# A nanobody on the sheet of ribosomal protein bS6

Let's begin with the surface the binder covers. It is mostly a beta sheet, where valine, leucine, methionine and aromatic side chains form a hydrophobic patch, with charged residues and a short loop alongside. It belongs to our target, small ribosomal subunit protein bS6 from Clostridioides difficile.

The target sequence: MRNYELVYVVKPNSDEEVREAILNKVKEVVATDGEIVKVDTWGTKKLAYPIAKFTEGFYVLVNFKSAVDVPKEIDRNLKINENVIRHMIVVA

The starting nanobody: QLQLVESGGGLVQAGGSLRLSCTASGFAFVMGWFRQGPGKEREFVASIRFFSGGTNYADSVKGRFTISRDNAKNTLYLQMNSLKSEDTAVYYCAASDDMRRDLLRVPRGYLYWGKGTRVTVSS

Computed backbone of the complex, before any changes:
Amino acid sequence: MRNYELVYVVKPNSDEEVREAILNKVKEVVATDGEIVKVDTWGTKKLAYPIAKFTEGFYVLVNFKSAVDVPKEIDRNLKINENVIRHMIVVA
Amino acid sequence: QLQLVESGGGLVQAGGSLRLSCTASGFAFVMGWFRQGPGKEREFVASIRFFSGGTNYADSVKGRFTISRDNAKNTLYLQMNSLKSEDTAVYYCAASDDMRRDLLRVPRGYLYWGKGTRVTVSS
């Protein structure tokens, strides 16, 4: 088990249902072989640079501990989600 | 795009303290401080990961300097205590959207830079 930090950014015009679905998917993947330590919803923040014409994004931080294959599965799921404009996972 | 504005530099006696501030116009995953002394290359001072608060310090400042961030004000701070003449430099605020550890201690790991604030430590 290792500690990980995930940051992902959702389109600023996404509705709450979309945001909830993304977070629930992350929690679901972590639960396969790990546990959530903390979820911190930072809300809409100005981006460092525009991404696909967006100047803002909805930021979520997830601290979790898991087996090493869990971050790989999270990355795969977020990479294909059209509402996630950015994400990064690092060892904490 | 991302604007970084430093303030708080000035003249201070050796052994004294200063607090530098850096206001950011947007959000970045990592922010840090670098400094450039006369005739020297820009060198790493400290960095902080935004969410975890994980910090990293150059050996030369560890125990004397403290990096922190106020998320509500989107402002980065550097508290500098026990200042020495060798701390004299222009201090730069920097930001990155990349949290890879091997890049956080070198200038090329940071995409956005402030104009710098001068700190002079007199004996």

Every structure and verdict here is computed, reflecting how good an interface is predicted to be, and none has been checked by experiment. Numbering runs sequentially along each chain and follows no antibody scheme. At each step we mutate the leading design, which we call the template, and compare the variant with it.

## The first and second binding loops

Step 1 is F50K, in the nanobody's second binding loop, CDR2. The calculation is indifferent, so the template stays. Neither the phenylalanine nor the lysine keeps up a contact with the target, which may be why trading a ring for a charge matters so little.

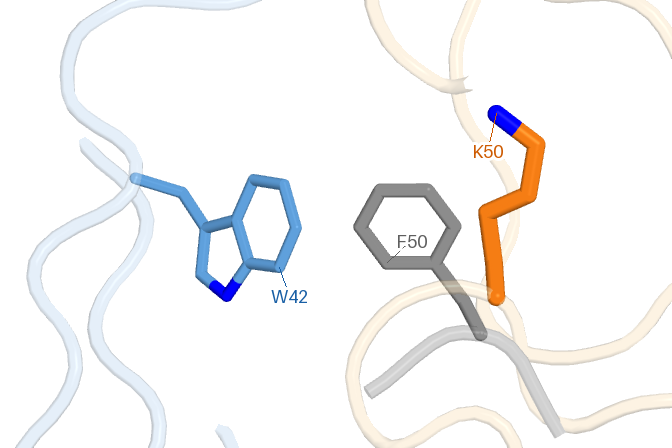
F50K beside target Trp42, with the old side chain in gray, the new one in orange and the target in blue. Throughout, dashed lines are the polar contacts of just the one model drawn; the discussion ignores those that don't recur across predictions.

Step 2, F27Y in CDR1, brings a large predicted gain and becomes the template. Either ring rests against target Lys45, with a main-chain hydrogen bond to Lys46. With tyrosine, packing against target Tyr59 gives way to a hydrogen bond from the binder's backbone. Binder Phe29, Ser52 and Met99 also reach target Val9, Leu61 and Val7 respectively, while Phe51 leaves Val7. The added hydroxyl has no evident partner, so the benefit may lie in how the whole binder settles.

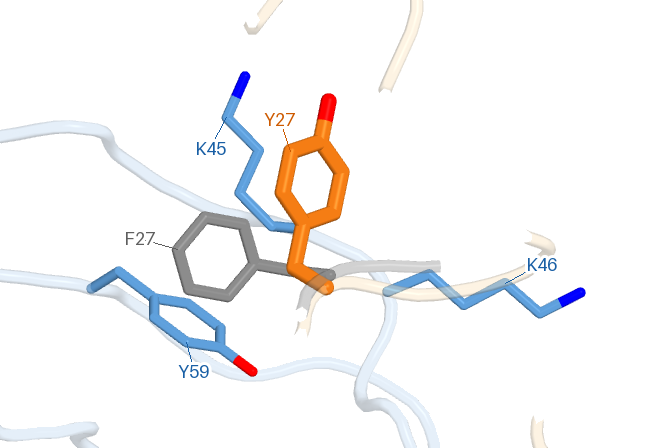
F27Y with target Lys45, Lys46 and Tyr59.

Step 3 tries F29L, and the calculation disfavors it. Binder Phe29 spreads across target Val7, Val9, Tyr59, Arg86 and Met88, whereas the leucine reaches only Val7. Other contacts go too, including binder Ser52 against target Leu61. In this template, the smaller side chain seems to leave the binder less well seated.

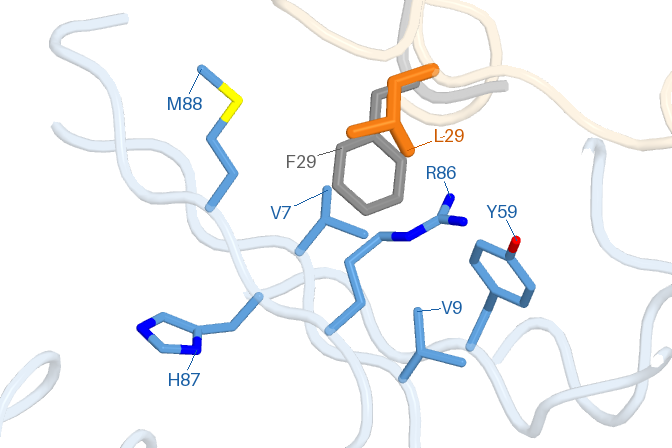
F29L among target Val7, Val9, Tyr59, Arg86, His87 and Met88.

With G26A, step 4 gives a large predicted loss. Binder Gly26 only grazes target Lys46, Leu47 and Ala48. Alanine presses against Lys46, but its neighbor Tyr27 loses the bond to target Tyr59. Glycine allows backbone shapes that other residues resist, so even a methyl group may distort this loop.

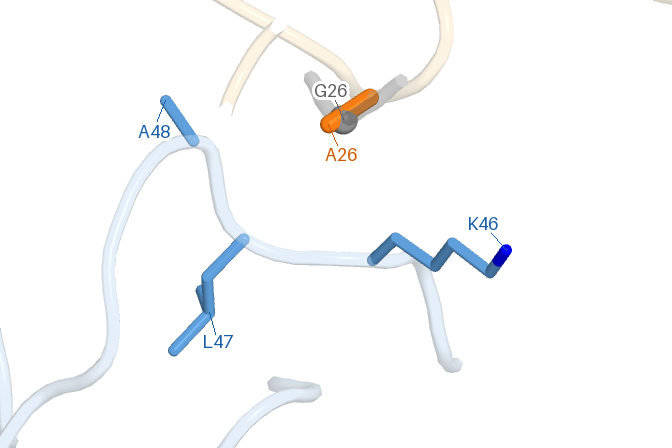
G26A alongside target Lys46, Leu47 and Ala48.

Step 5 pairs A28F with G54S. The pair is favored, and both mutations enter the template. Binder Phe28 covers target Ala48, which alanine hardly reaches, while position 54 stays clear of the target. Binder Asp97 gains a hydrogen bond to target Tyr49, although binder Leu2 and Tyr27 lose theirs to Ala48 and Tyr59. Fuller coverage of the target loop is a plausible reason, but we cannot credit either mutation alone.

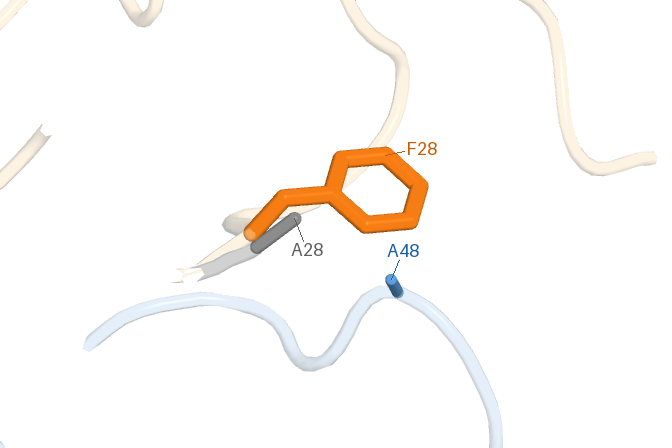
A28F next to target Ala48.

## Across the face of the sheet

Step 6 combines Y27Q with R100F in CDR3 and is strongly disfavored. In the template, Tyr27 lies along target Lys45 and Arg100 leans on Met88. The variant cannot be placed reliably on the target, so we have no new contacts to read. Losing the ring against the lysine's hydrocarbon stem is one possible cause.

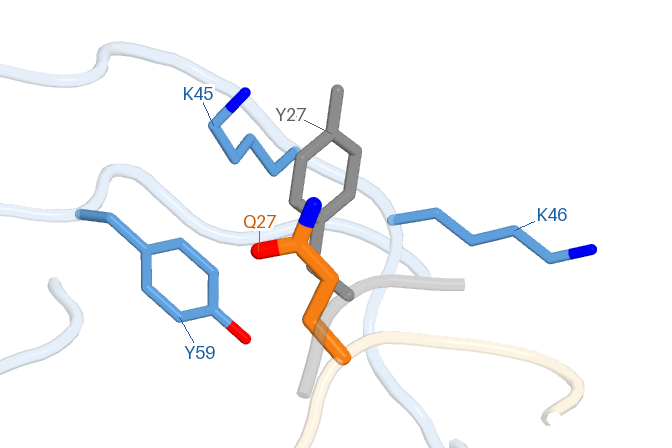
Y27Q with target Lys45, Lys46 and Tyr59.

In step 7, M99I produces a large predicted loss. Binder Met99 stretches over target Glu5, Val7, Met88 and Val90, while isoleucine merely brushes Met88 and Val90. Both side chains are hydrophobic, but isoleucine is shorter and branches next to the backbone. This site probably needs methionine's reach and flexibility.

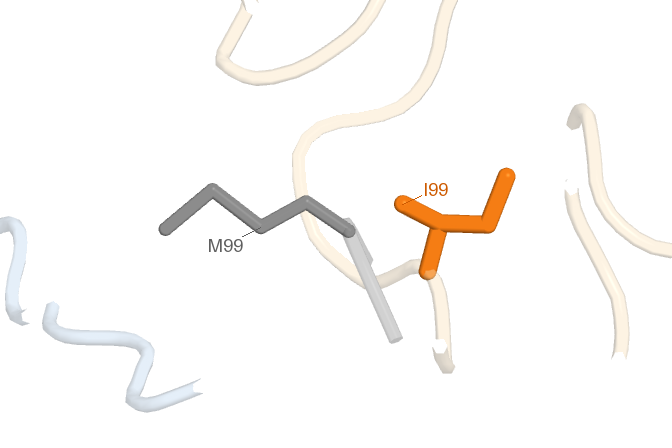
M99I, with the old binder laid onto the new pose and no target residue near enough to draw.

Step 8 makes Y27F, F28L, S96G and R100S together, and the calculation strongly disfavors the set. Binder Phe27 keeps the tyrosine's contacts and adds a backbone bond to target Ala48, Leu28 reaches Tyr49 as well as Ala48, and position 96 stays out of contact. Binder Ser100 only skims target Met88, where arginine rests firmly. That change or the missing hydroxyl may contribute, but the contacts do not explain so large a drop.

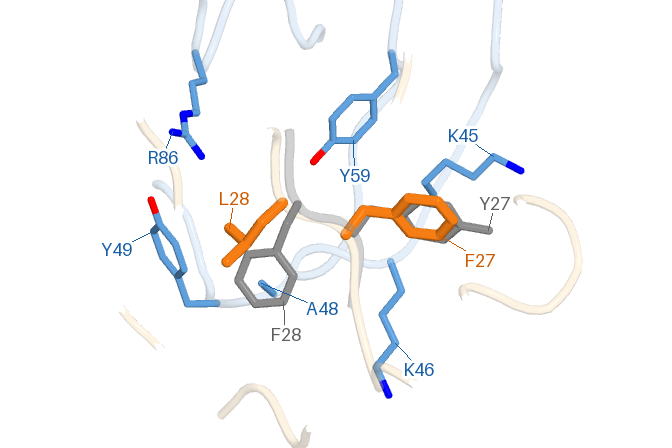
Y27F and F28L with target Lys45, Lys46, Ala48, Tyr49, Tyr59 and Arg86.

## Around Glu5 and back to the target loop

Step 9 is R49W, a large predicted loss. Binder Arg49 forms a salt bridge with target Glu5 and a hydrogen bond to the backbone of Val91. With tryptophan, no dependable arrangement of the complex emerges. A bulky, neutral ring cannot replace that charge pairing, which suggests the arginine is an anchor.

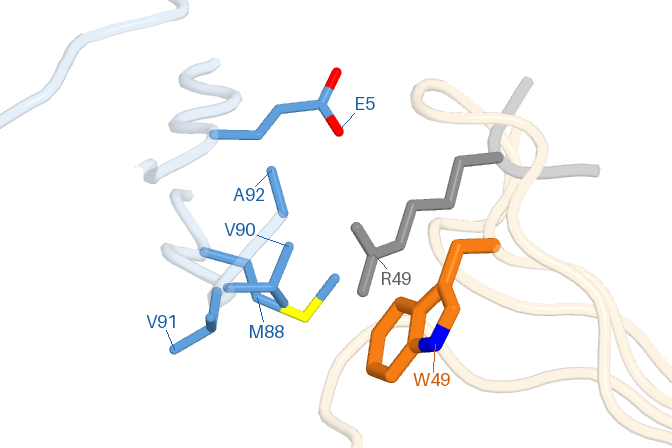
R49W with target Glu5, Met88, Val90, Val91 and Ala92.

Step 10 brings Y27D, F29M, R49H and F51V, and is heavily disfavored. It removes the arginine that pairs with target Glu5, along with the rings lying against Lys45, the Val7 patch, and Trp42 and Tyr59. The binder's position becomes uncertain, and we cannot divide the blame among the mutations.

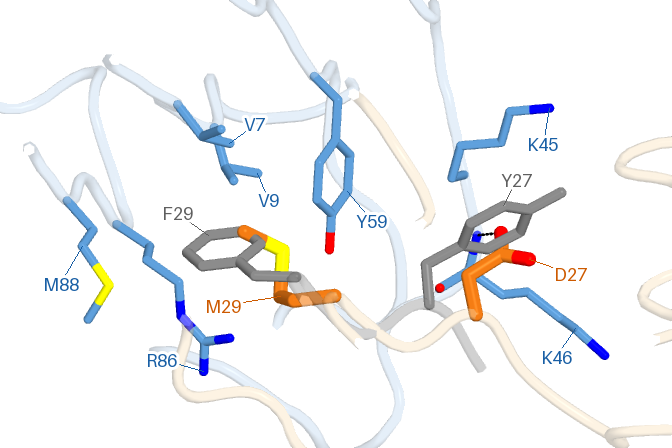
Y27D and F29M with target Val7, Val9, Lys45, Lys46, Tyr59, Arg86 and Met88.

Step 11 tests S96G alone, and the prediction is essentially unchanged. Neither residue holds a lasting contact with the target, so this CDR3 side chain appears dispensable. The template keeps its serine.

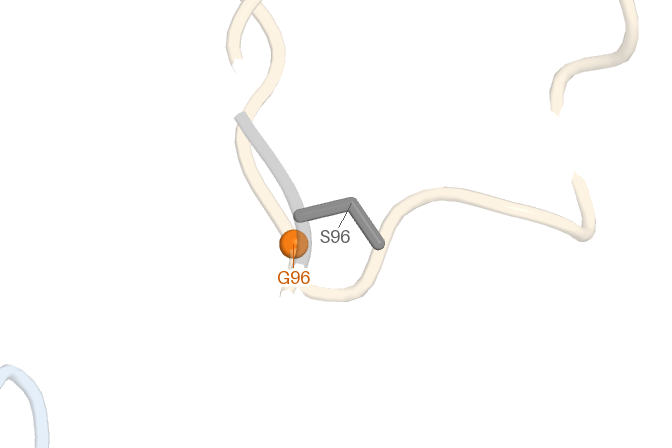
S96G, with no target residue near enough to draw.

For step 12, the mutations are Y27F, F28G, S96G and R108E, and the result is a large predicted loss. Binder Phe27 makes backbone bonds to target Lys46 and Ala48 but no longer lies against Lys45, and Gly28 scarcely meets Ala48. Binder positions 96 and 108 stay off the target. Thinner packing along CDR1 may be the cost, despite a new contact between binder Leu111 and target Tyr49.

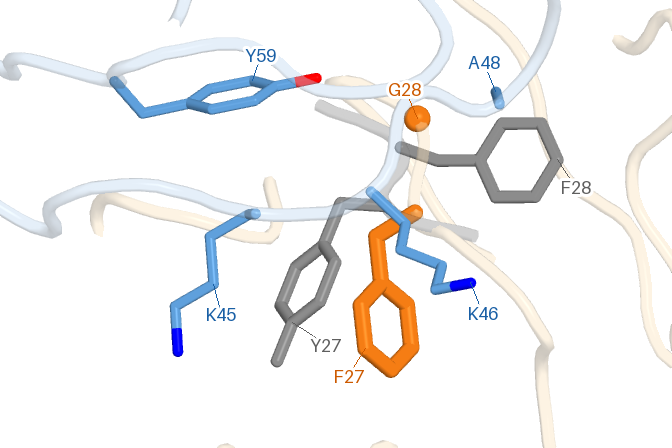
Y27F and F28G with target Lys45, Lys46, Ala48 and Tyr59.

Step 13, S52N with R101K, is strongly disfavored. Binder Asn52 retains serine's hydrogen bond to target Glu5 but loses its fit against Leu61. Binder Lys101 bonds to the backbone of target Ala92, which arginine only grazes, while binder Phe29 slips off Val9. An extra hydrogen bond apparently need not repay disturbed packing, though neither mutation is tested separately.

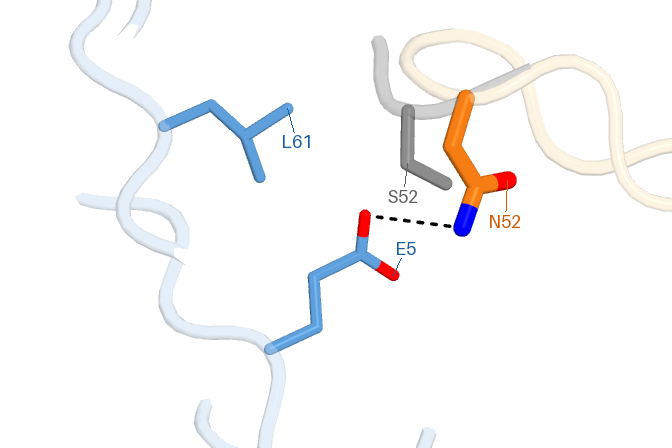
S52N with target Glu5 and Leu61.

## The hydrophobic patch and its rim

Step 14 combines F28L, F29L, S96G and Y112W for a predicted gain, and all pass into the template. Binder Leu28 still covers target Ala48, Leu29 keeps just Val7 and Met88, and Gly96 remains out of contact. Binder Trp112 settles against target Tyr49, which the tyrosine hardly meets. Binder Asp97 adds packing there and a backbone bond to target Arg86, while Arg100 leaves Met88.

Remember that F29L alone is disfavored in an earlier template, and S96G alone is neutral. Closer packing around target Tyr49 may compensate for the smaller residue at 29, but the gain belongs to the combination.

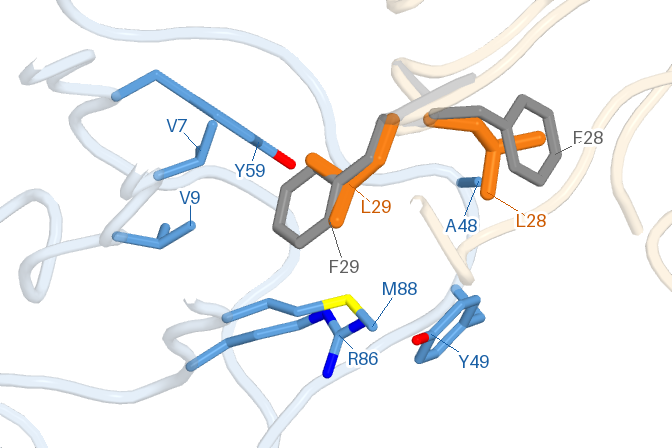
F29L and F28L with target Val7, Val9, Ala48, Tyr49, Tyr59, Arg86 and Met88.

Step 15 takes Y27F with S52E, which the calculation strongly disfavors. Binder Phe27 preserves the tyrosine's contacts and adds target Tyr59. Binder Glu52, however, puts a negative charge beside target Glu5, where serine offers a hydrogen bond. Repulsion is a likely contributor, and the disturbance spreads: binder Leu29 loses Val7 and Met88, and Arg49 loses its bond to Val91.

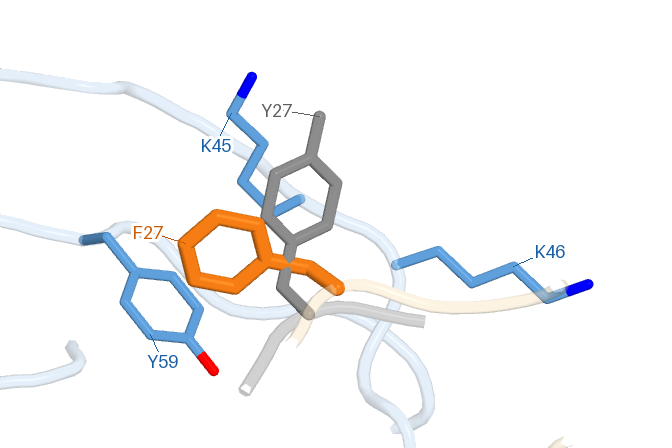
Y27F with target Lys45, Lys46 and Tyr59.

In step 16, L29F, M99L, R101V and R105G give a large predicted loss. The set removes binder Arg101 from beside the like-charged target Arg2, and Arg105 has no contact to lose. Yet it also alters binder Leu29 and Met99, which share target Val7 and Met88. Reshaping that packing may be the trouble, but the modelled complex is too uncertain to tell us.

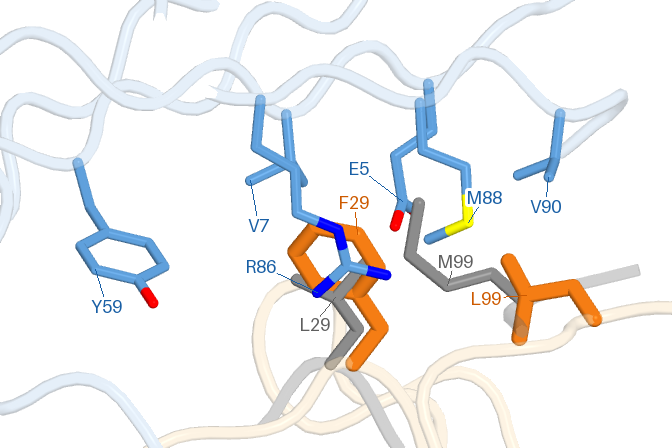
L29F and M99L with target Glu5, Val7, Tyr59, Arg86, Met88 and Val90.

Step 17 joins Y27F, L29F, S52E and M99L, and is also heavily disfavored. Again we get no trustworthy placement. Judging from the template, an acid beside target Glu5 and the loss of methionine's reach across the sheet are reasonable suspects.

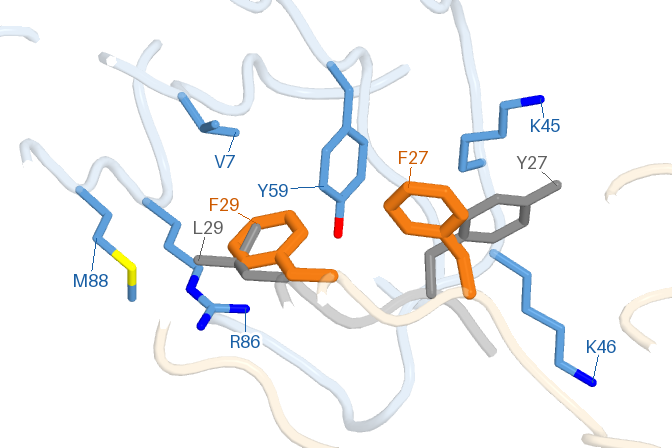
Y27F and L29F with target Val7, Lys45, Lys46, Tyr59, Arg86 and Met88.

Step 18 is L29W, and the predicted loss is large. Tryptophan keeps target Val7 and Met88 and extends to Val9, Tyr59, Arg86 and His87. Meanwhile binder Ser52 leaves target Leu61, Asn71 loses its hydrogen bond to Lys45, and Met99 leaves Glu5. The larger ring seems to win its own contacts at the expense of the surrounding fit.

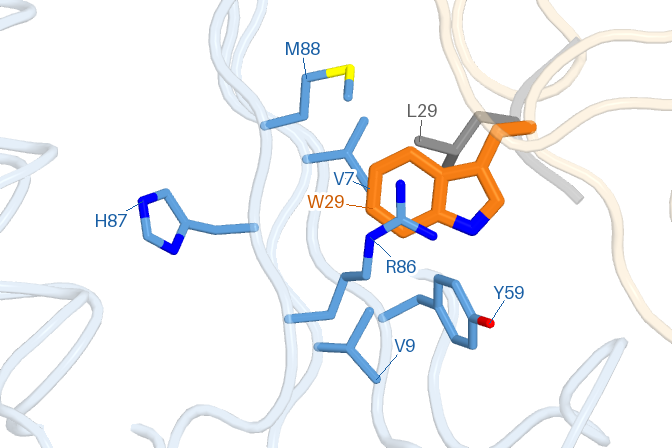
L29W among target Val7, Val9, Tyr59, Arg86, His87 and Met88.

## The whole interface

The best design of the series is the template from step 14. It differs from the start by F27Y, A28L, F29L, G54S, S96G and Y112W. The calculation strongly favors it over the start and predicts its interface with confidence.

Its sequence: QLQLVESGGGLVQAGGSLRLSCTASGYLLVMGWFRQGPGKEREFVASIRFFSGSTNYADSVKGRFTISRDNAKNTLYLQMNSLKSEDTAVYYCAAGDDMRRDLLRVPRGYLWWGKGTRVTVSS

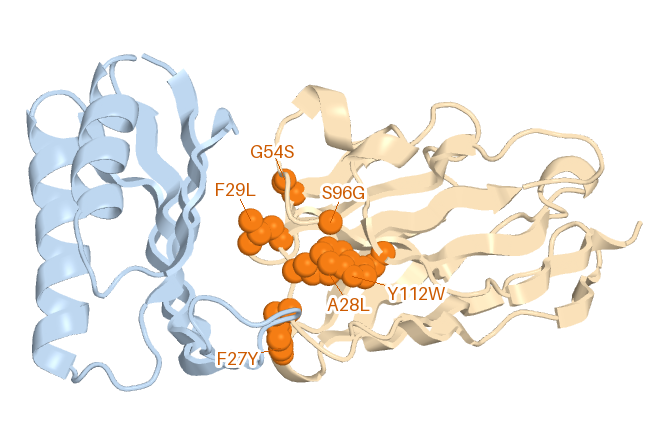
The final complex, with the target in pale blue, the binder in pale orange and side chains that differ from the start as orange spheres.

So what does this target want? Along its Lys45 to Tyr49 stretch, the predictions favor a binder with glycine at 26 and tyrosine at 27, its backbone paired with target Lys46. As parts of combinations, they favor leucine or phenylalanine at 28 over target Ala48 and tryptophan at 112 against Tyr49.

On the hydrophobic patch, they favor a long, flexible methionine at binder position 99, and phenylalanine or leucine at 29, depending on the accompanying residues. Around target Glu5, they favor arginine at 49 and a small hydrogen-bonding serine at 52. Binder Phe51 against target Trp42 and Tyr59, and binder Asp97 paired with target Arg86, also carry the modelled interface, although neither is tested alone.

The predictions argue against alanine at 26, isoleucine at 99 and tryptophan at 29 or 49. With less certainty, because these come in combinations, they also argue against losing the ring at 27 or placing a larger or acidic residue at 52. Throughout, they favor side chains that fit their own site while preserving the fit of the rest of the binder.